The target is a UspA domain-containing protein from Actinomycetota.

Target sequence: MLLATLGVPLDPAAMRFAVDAAVEAGRPLVVANVVELPPLPLSVILGYDQLEDAPETAETLAASAELARSLGVRVERLRVRSPRPVAALLEIAGELRPGLLVFGPESGRLSRRARRKAVRAITDNVACLVWLAG

Starting binder sequence: HRRRFRLSRRQLRRVRDVVKSLEVRQDRRGDVYLYFYQFDERERIYVRDLDREEINYLRYLIREMRRARDDDELNDLLNEFADVAGLDDFVDQ

Predicted structure:
Amino acid sequence: MLLATLGVPLDPAAMRFAVDAAVEAGRPLVVANVVELPPLPLSVILGYDQLEDAPETAETLAASAELARSLGVRVERLRVRSPRPVAALLEIAGELRPGLLVFGPESGRLSRRARRKAVRAITDNVACLVWLAG
Amino acid sequence: HRRRFRLSRRQLRRVRDVVKSLEVRQDRRGDVYLYFYQFDERERIYVRDLDREEINYLRYLIREMRRARDDDELNDLLNEFADVAGLDDFVDQ
């Protein structure tokens, strides 16, 4: 099972749906945050203190993982930084081949254009079942 | 030209933790990324296009960073790593 967002908080309904699906299937859950490389210098690799997800986003990612773990689901957290975040998400889905992709950005947190682009790419390219937040 | 940086002892301790799991990998499209464990999650950070010799050199630098005995040596190796991988712009110097 893959639960993913694009740098914005996870929708609570998406989180619950992904966790419930992983519990029901007895399958591992990957919780992924896929973000664009910022225009400012990147030092995340090197452990700089200022390179965390936005606090609200980080909280929803942690909450999703903690909920899944409390229910006996094996969980992996994955953070991806790419000049092309939607393409990177598709690559992750192609590598993991999950039974379900939950696209979980909270409603209104992505611009309308960004959401439309991501949803089109997912529906055109992902072979598994897809659940779309918002 | 990439700016050279000098990290604090605290920052270098974080680097030592990251380097323990740091790998250079390619995805199915051939795009190169750095893969490591940090802050209770796995990280994948895409970098510039690198050829085989550059990838091998980065892998050599990772091994050397793991072996580095003092902070000055680690800092120098990290500057070289950042230069080759194209991590030119560090905010916190």

All structures and binding outcomes here are computed predictions, with no measured affinities behind them.

## Candidate 1: position 28

Swapping p.Arg28Tyr into the binder is expected to hurt. The original loop arginine forms a salt bridge with target Glu91 and rests against Gly94. Tyrosine cannot supply that charge, which may explain the result, but this candidate cannot be docked with confidence, so its contacts are unknown. Arg28 stays.

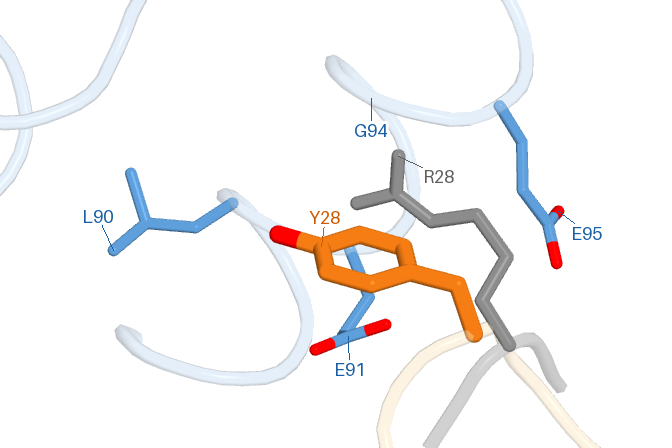
The p.Arg28Tyr swap near target Glu91 and Gly94, with the old side chain gray, the new one orange and target residues blue. These views use one predicted model apiece and draw its polar contacts as dashes; the discussion ignores those that don't recur across predictions.

## Candidate 2: position 91

With p.Val91Trp, predicted binding is essentially unchanged. The binder's loop valine only grazes target Pro41, while tryptophan lies against Leu40. Elsewhere, binder Leu7 and Leu87 gain contacts and binder Ile45 loses one. The larger side chain brings no net benefit and is dropped.

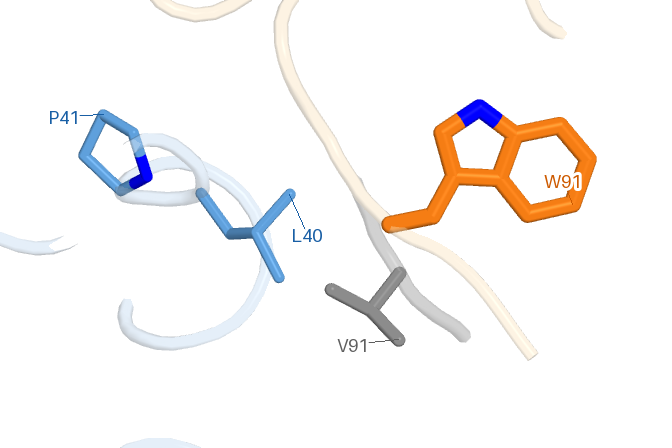
The p.Val91Trp swap beside target Leu40 and Pro41.

## Candidate 3: position 87

The p.Leu87Tyr candidate is expected to bind about as well as the best design so far. This loop position gives up target Ile45 for Leu37, apparently an even trade of hydrophobic partners. Leucine stays.

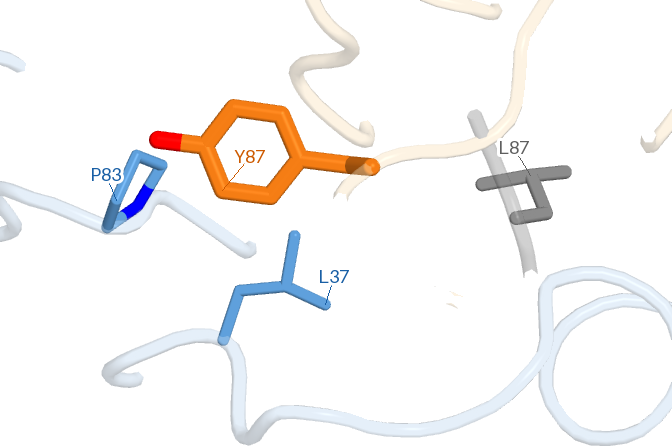
The p.Leu87Tyr swap near target Leu37 and Pro83, with the old binder overlaid on the new pose.

## Candidate 4: positions 53 and 90

Together, p.Glu53Arg and p.Phe90Leu are expected to make little difference. Binder position 53, in the second helix, has no lasting target contact with either charge. The loop's Phe90 sits against target Leu42 and Ser43, whereas leucine just brushes Pro38. Neither swap is kept.

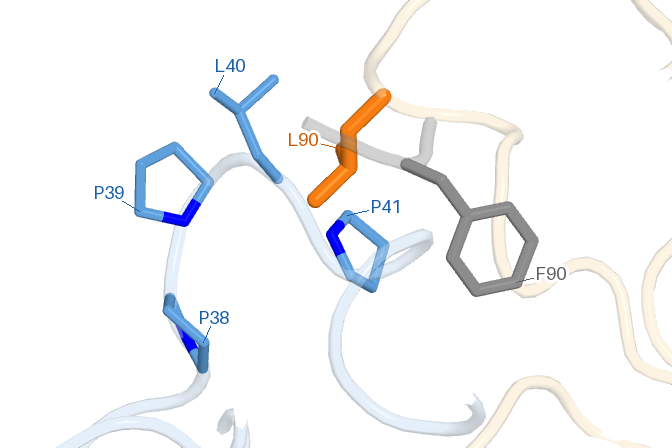
The p.Phe90Leu swap near target Pro38 through Pro41, with the old binder overlaid on the new pose.

## Candidate 5: position 42

No real change in affinity is predicted for p.Arg42Tyr. In the binder's third strand, tyrosine loses the salt bridge to target Glu76 but still leans on that residue and keeps the backbone hydrogen bonds to Arg77 and Arg79. Strand pairing probably matters more here than charge. Arginine remains.

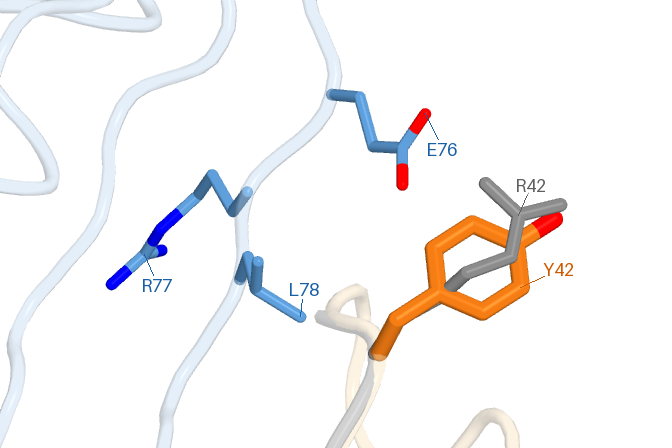
The p.Arg42Tyr swap beside target Glu76, Arg77 and Leu78.

## Candidate 6: position 41

The swap p.Glu41Asp is expected to be neutral. Glutamate, also in the third strand, forms salt bridges with target Arg77 and Arg79 but sits near the like-charged Asp53. The shorter aspartate loses both the Arg79 bridge and that repulsion, which may cancel out. It is not adopted.

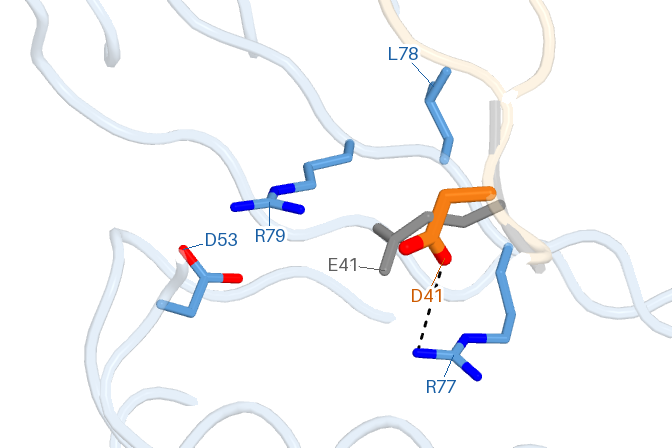
The p.Glu41Asp swap among target Asp53, Arg77 and Arg79.

## Candidate 7: position 7

Introducing p.Leu7Met leaves expected binding where it was. The loop leucine has no consistent partner, and methionine reaches target Ser43. A small polar residue probably offers it little hydrophobic surface to bury. Leu7 stays.

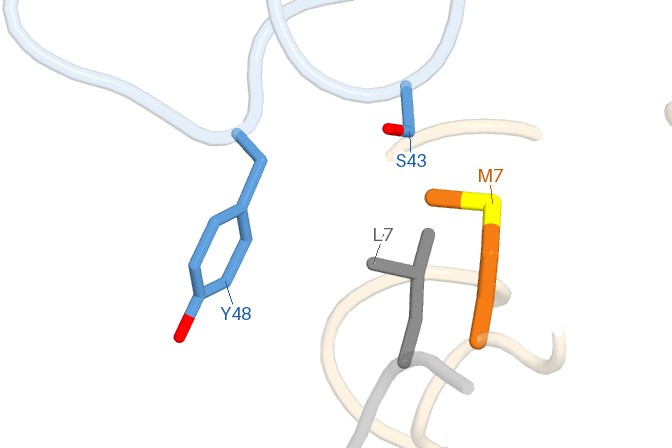
The p.Leu7Met swap near target Ser43 and Tyr48.

## Candidate 8: position 34

The p.Leu34Ile swap is expected neither to help nor to hurt. Leucine in the binder's second strand packs against target Ile45, while isoleucine only skims Ile45 and Leu46. A close fit here seems dispensable, and the starting sequence is still the best design so far.

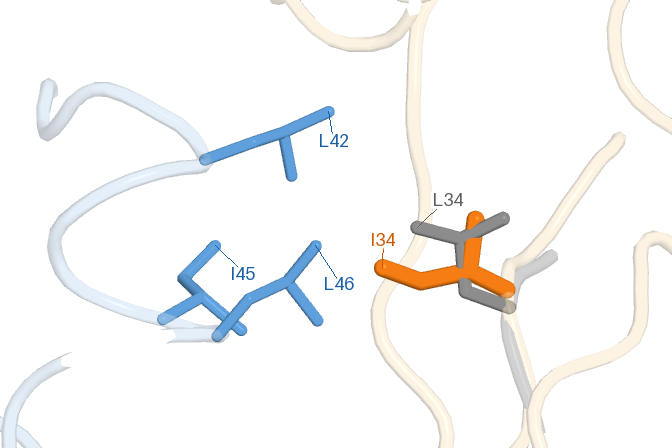
The p.Leu34Ile swap near target Leu42, Ile45 and Leu46.

## Candidate 9: positions 45 and 51

Combining p.Ile45Leu and p.Asp51Thr is expected to give a much stronger binder. In the third strand, isoleucine contacts target Leu37, Ile45 and Arg81. Leucine keeps Arg81 but otherwise meets Pro41 and Val44 on the target's hydrophobic helix. Binder Gln38 gains a hydrogen bond to the backbone of target Ile45, and binder Leu7 reaches Leu46, although the salt bridge to target Glu76 is lost.

Loop position 51 makes no steady contact before or after. A better fit for leucine is therefore plausible, but neither swap is tested alone, so the credit belongs to the pair. Both are carried forward.

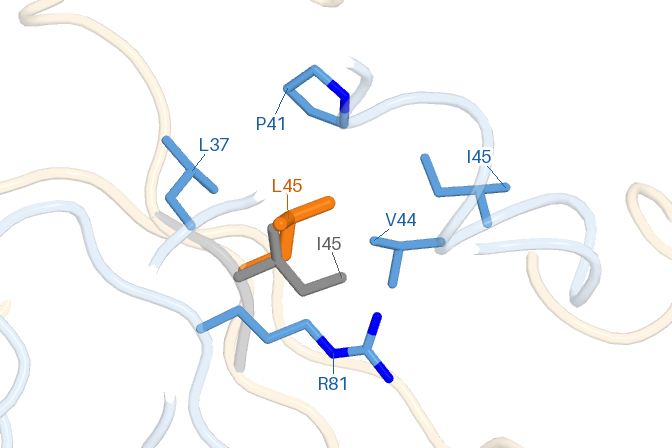
The p.Ile45Leu swap among target Leu37, Pro41, Val44, Ile45 and Arg81.

## Candidate 10: positions 29 and 43

Adding p.Arg29Trp and p.Glu43Tyr is expected to weaken binding. Tryptophan in the loop escapes arginine's repulsion from target Arg84 but has only glancing contact with Ala87 and Glu91. Tyrosine in the third strand hydrogen-bonds to target Arg79, giving up glutamate's Val44 contact and Arg81 salt bridge. Binder Gln38 also loses its hydrogen bond to the backbone of target Val44. Either swap could be responsible, and both are discarded.

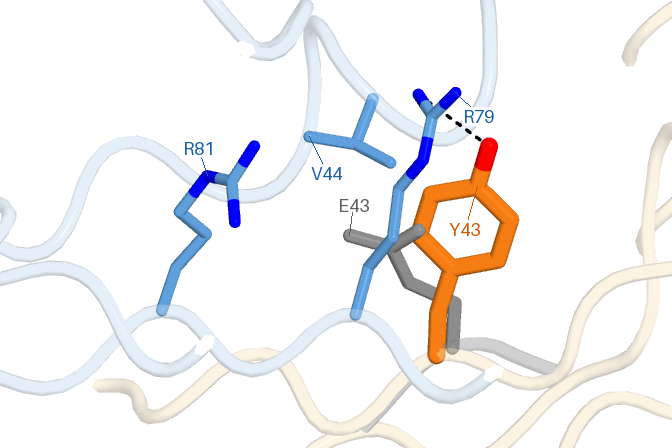
The p.Glu43Tyr swap beside target Val44, Arg79 and Arg81.

## Candidate 11: position 36

The p.Phe36Tyr candidate is expected to be a weaker binder than the best design so far. Phenylalanine in the second strand rests on target Ile45, which tyrosine hardly reaches, and the bond from binder Gln38 to the backbone of target Val44 disappears. The added hydroxyl may suit this nonpolar spot poorly. Phe36 stays.

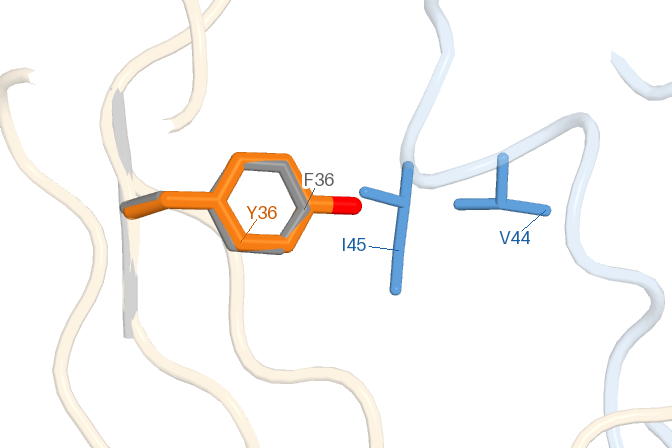
The p.Phe36Tyr swap next to target Val44 and Ile45.

## Candidate 12: position 18

Though chemically modest, p.Val18Ile is expected to hurt badly. Valine in the first helix contacts target Ile45, whereas isoleucine meets Leu46. Binder Arg28 loses its hold on target Glu91 and Gly94, and binder Leu45 leaves Pro41. These scattered losses suggest that the extra bulk shifts how the binder sits. Valine is retained.

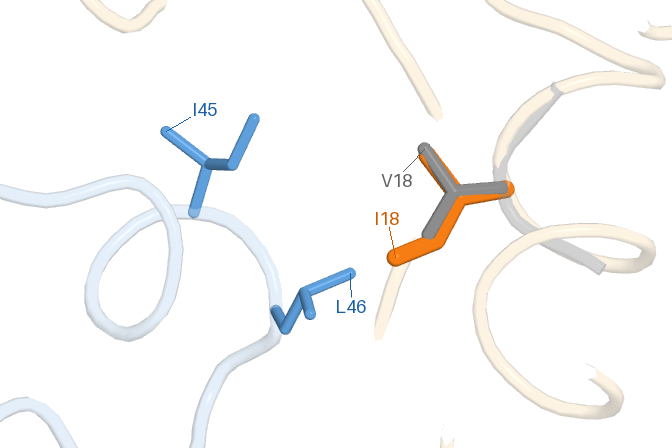
The p.Val18Ile swap beside target Ile45 and Leu46.

## Candidate 13: position 43

Making the p.Glu43Gln swap is expected to help. Glutamine stays against target Arg79 but loses glutamate's Val44 contact and Arg81 salt bridge, so the contacts do not explain the gain. Perhaps a neutral amide is cheaper to partly bury than a charge. This becomes the best design so far.

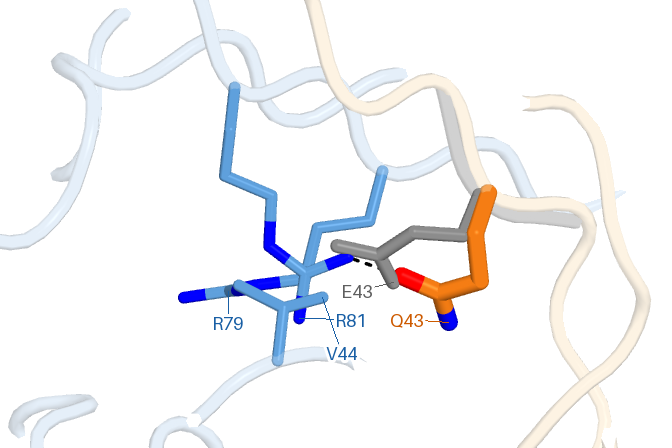
The p.Glu43Gln swap near target Val44, Arg79 and Arg81.

## Candidate 14: position 36

With Gln43 now in the binder, p.Phe36Tyr is again expected to hurt. This time tyrosine keeps the contact with target Ile45, and binder Arg42 gains one with target Leu78. Lost packing cannot account for both results, but the cost of burying a hydroxyl could. Phenylalanine stays.

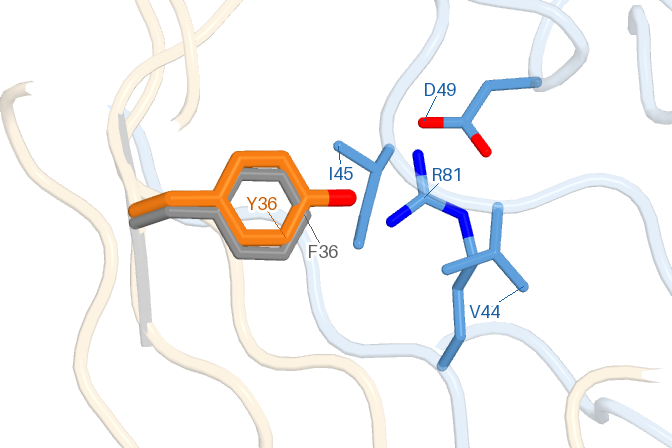
The p.Phe36Tyr swap near target Val44, Ile45, Asp49 and Arg81.

## Candidate 15: position 78

A stronger binder is expected from p.Leu78Phe. Leucine in the binder's third helix has no stable target contact, whereas phenylalanine reaches target Leu42, Ile45 and Leu46. The larger ring probably covers hydrophobic surface that leucine cannot. Binder Glu41 also gains a salt bridge to target Arg79, and binder Val91 a backbone hydrogen bond to Pro39. The swap joins the best design so far.

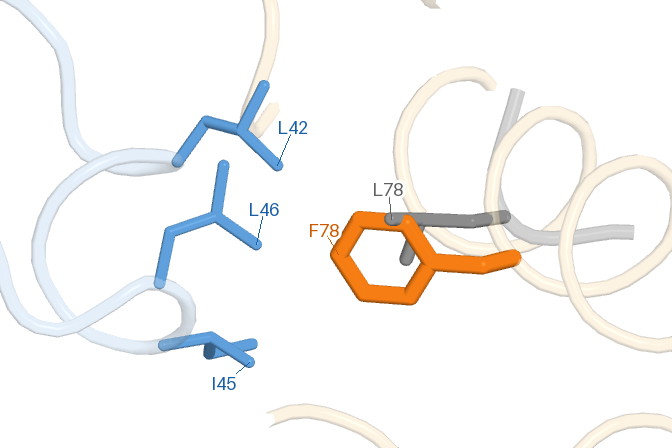
The p.Leu78Phe swap facing target Leu42, Ile45 and Leu46.

## Candidate 16: position 45

With p.Leu45Tyr, the design is expected to be a far weaker binder. Tyrosine keeps leucine's contacts with target Val44 and Arg81 and adds Leu40. However, its binder neighbors Arg42 and Tyr46 lose their packing against target Leu78 and Arg81, respectively, and binder Leu7 leaves Leu46. The bulky ring may disturb the fit along the paired strands. Leucine stays.

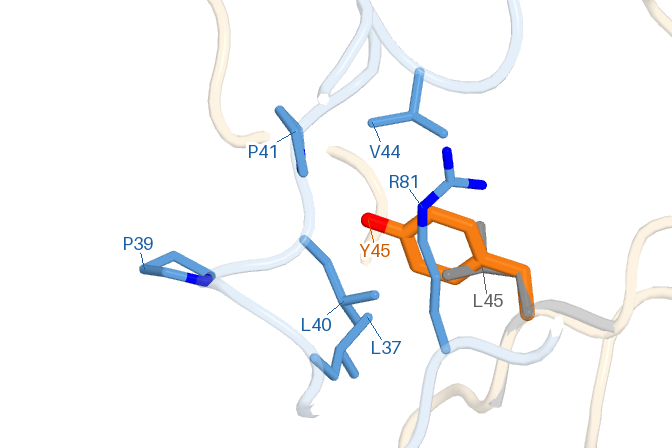
The p.Leu45Tyr swap among target Leu40, Val44 and Arg81.

## Candidate 17: position 29

Expected binding holds steady with p.Arg29Ser. In the best design so far, this loop arginine forms a salt bridge with target Glu91, and serine replaces it with a hydrogen bond. A small polar group seems sufficient, but it offers no gain and is not kept.

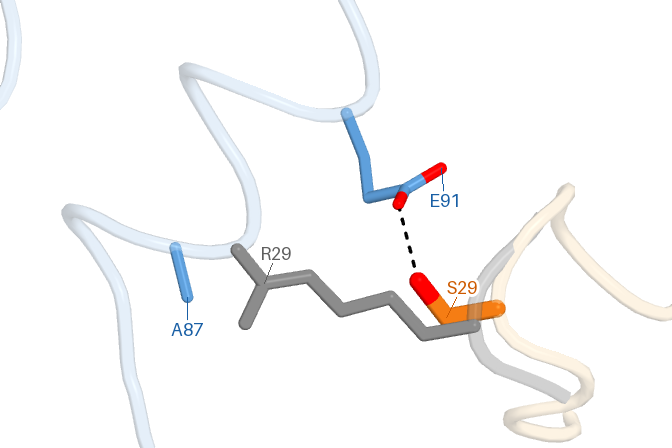
The p.Arg29Ser swap near target Ala87 and Glu91.

## Candidate 18: position 89

The swap p.Asp89Glu is expected to have no appreciable effect. Either acid in this binder loop only skirts target Pro39, Leu40 and Pro41, none of which offers a complementary charge. Aspartate remains.

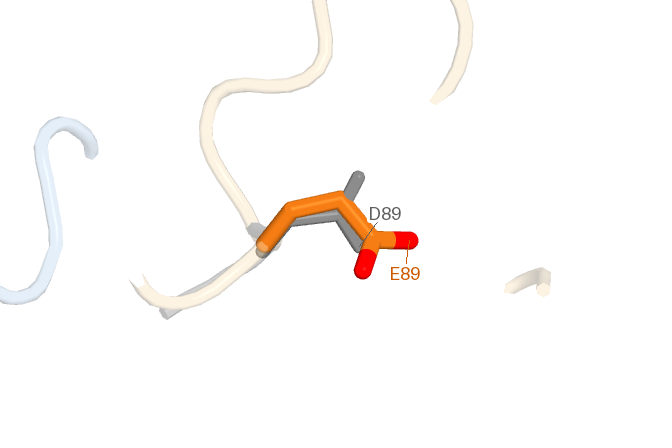
The p.Asp89Glu swap, with no target residue close enough to be drawn.

## What the predictions favor

The overall best is candidate 15, carrying p.Glu43Gln, p.Ile45Leu, p.Asp51Thr and p.Leu78Phe. It is expected to be a much stronger binder than the starting design, and its interface is modelled with confidence.

Final binder sequence: HRRRFRLSRRQLRRVRDVVKSLEVRQDRRGDVYLYFYQFDERQRLYVRDLTREEINYLRYLIREMRRARDDDELNDLFNEFADVAGLDDFVDQ

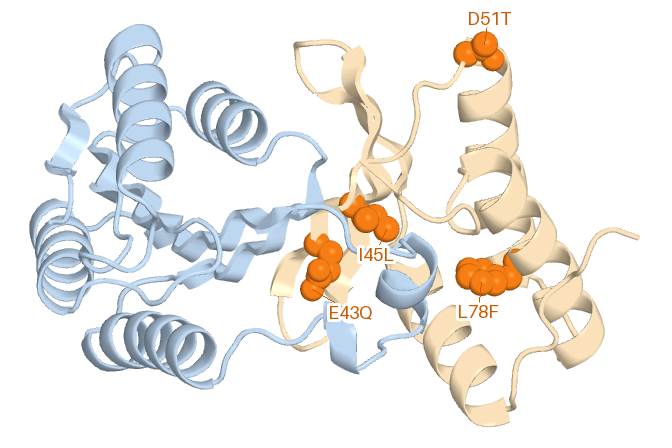
The whole final complex, with the target pale blue, the binder pale orange and side chains that differ from the start shown as orange spheres.

The predictions favor a binder that pairs a strand with the target and covers the neighboring hydrophobic helix. Binder Arg42, Arg44 and Tyr46 make the backbone hydrogen bonds to target Arg77, Arg79 and Arg81. Along that strand, position 41 accepts either acid, position 43 does best with neutral glutamine, and position 45 suits leucine, which arrived together with Thr51.

Target Leu42, Ile45 and Leu46 call for nonpolar side chains of well-matched size: a small valine at binder position 18 and phenylalanines at 36 and 78. Binder Gln38 adds hydrogen bonds to the backbone of this helix. Near target Glu91, the predictions favor keeping binder Arg28, while position 29 tolerates serine.

The swaps to avoid are extra bulk at 18, tyrosine at 36, 45 or, less certainly, 28, and the combination of Trp29 with Tyr43. A new contact alone is no guarantee of better predicted binding, especially when established contacts loosen elsewhere.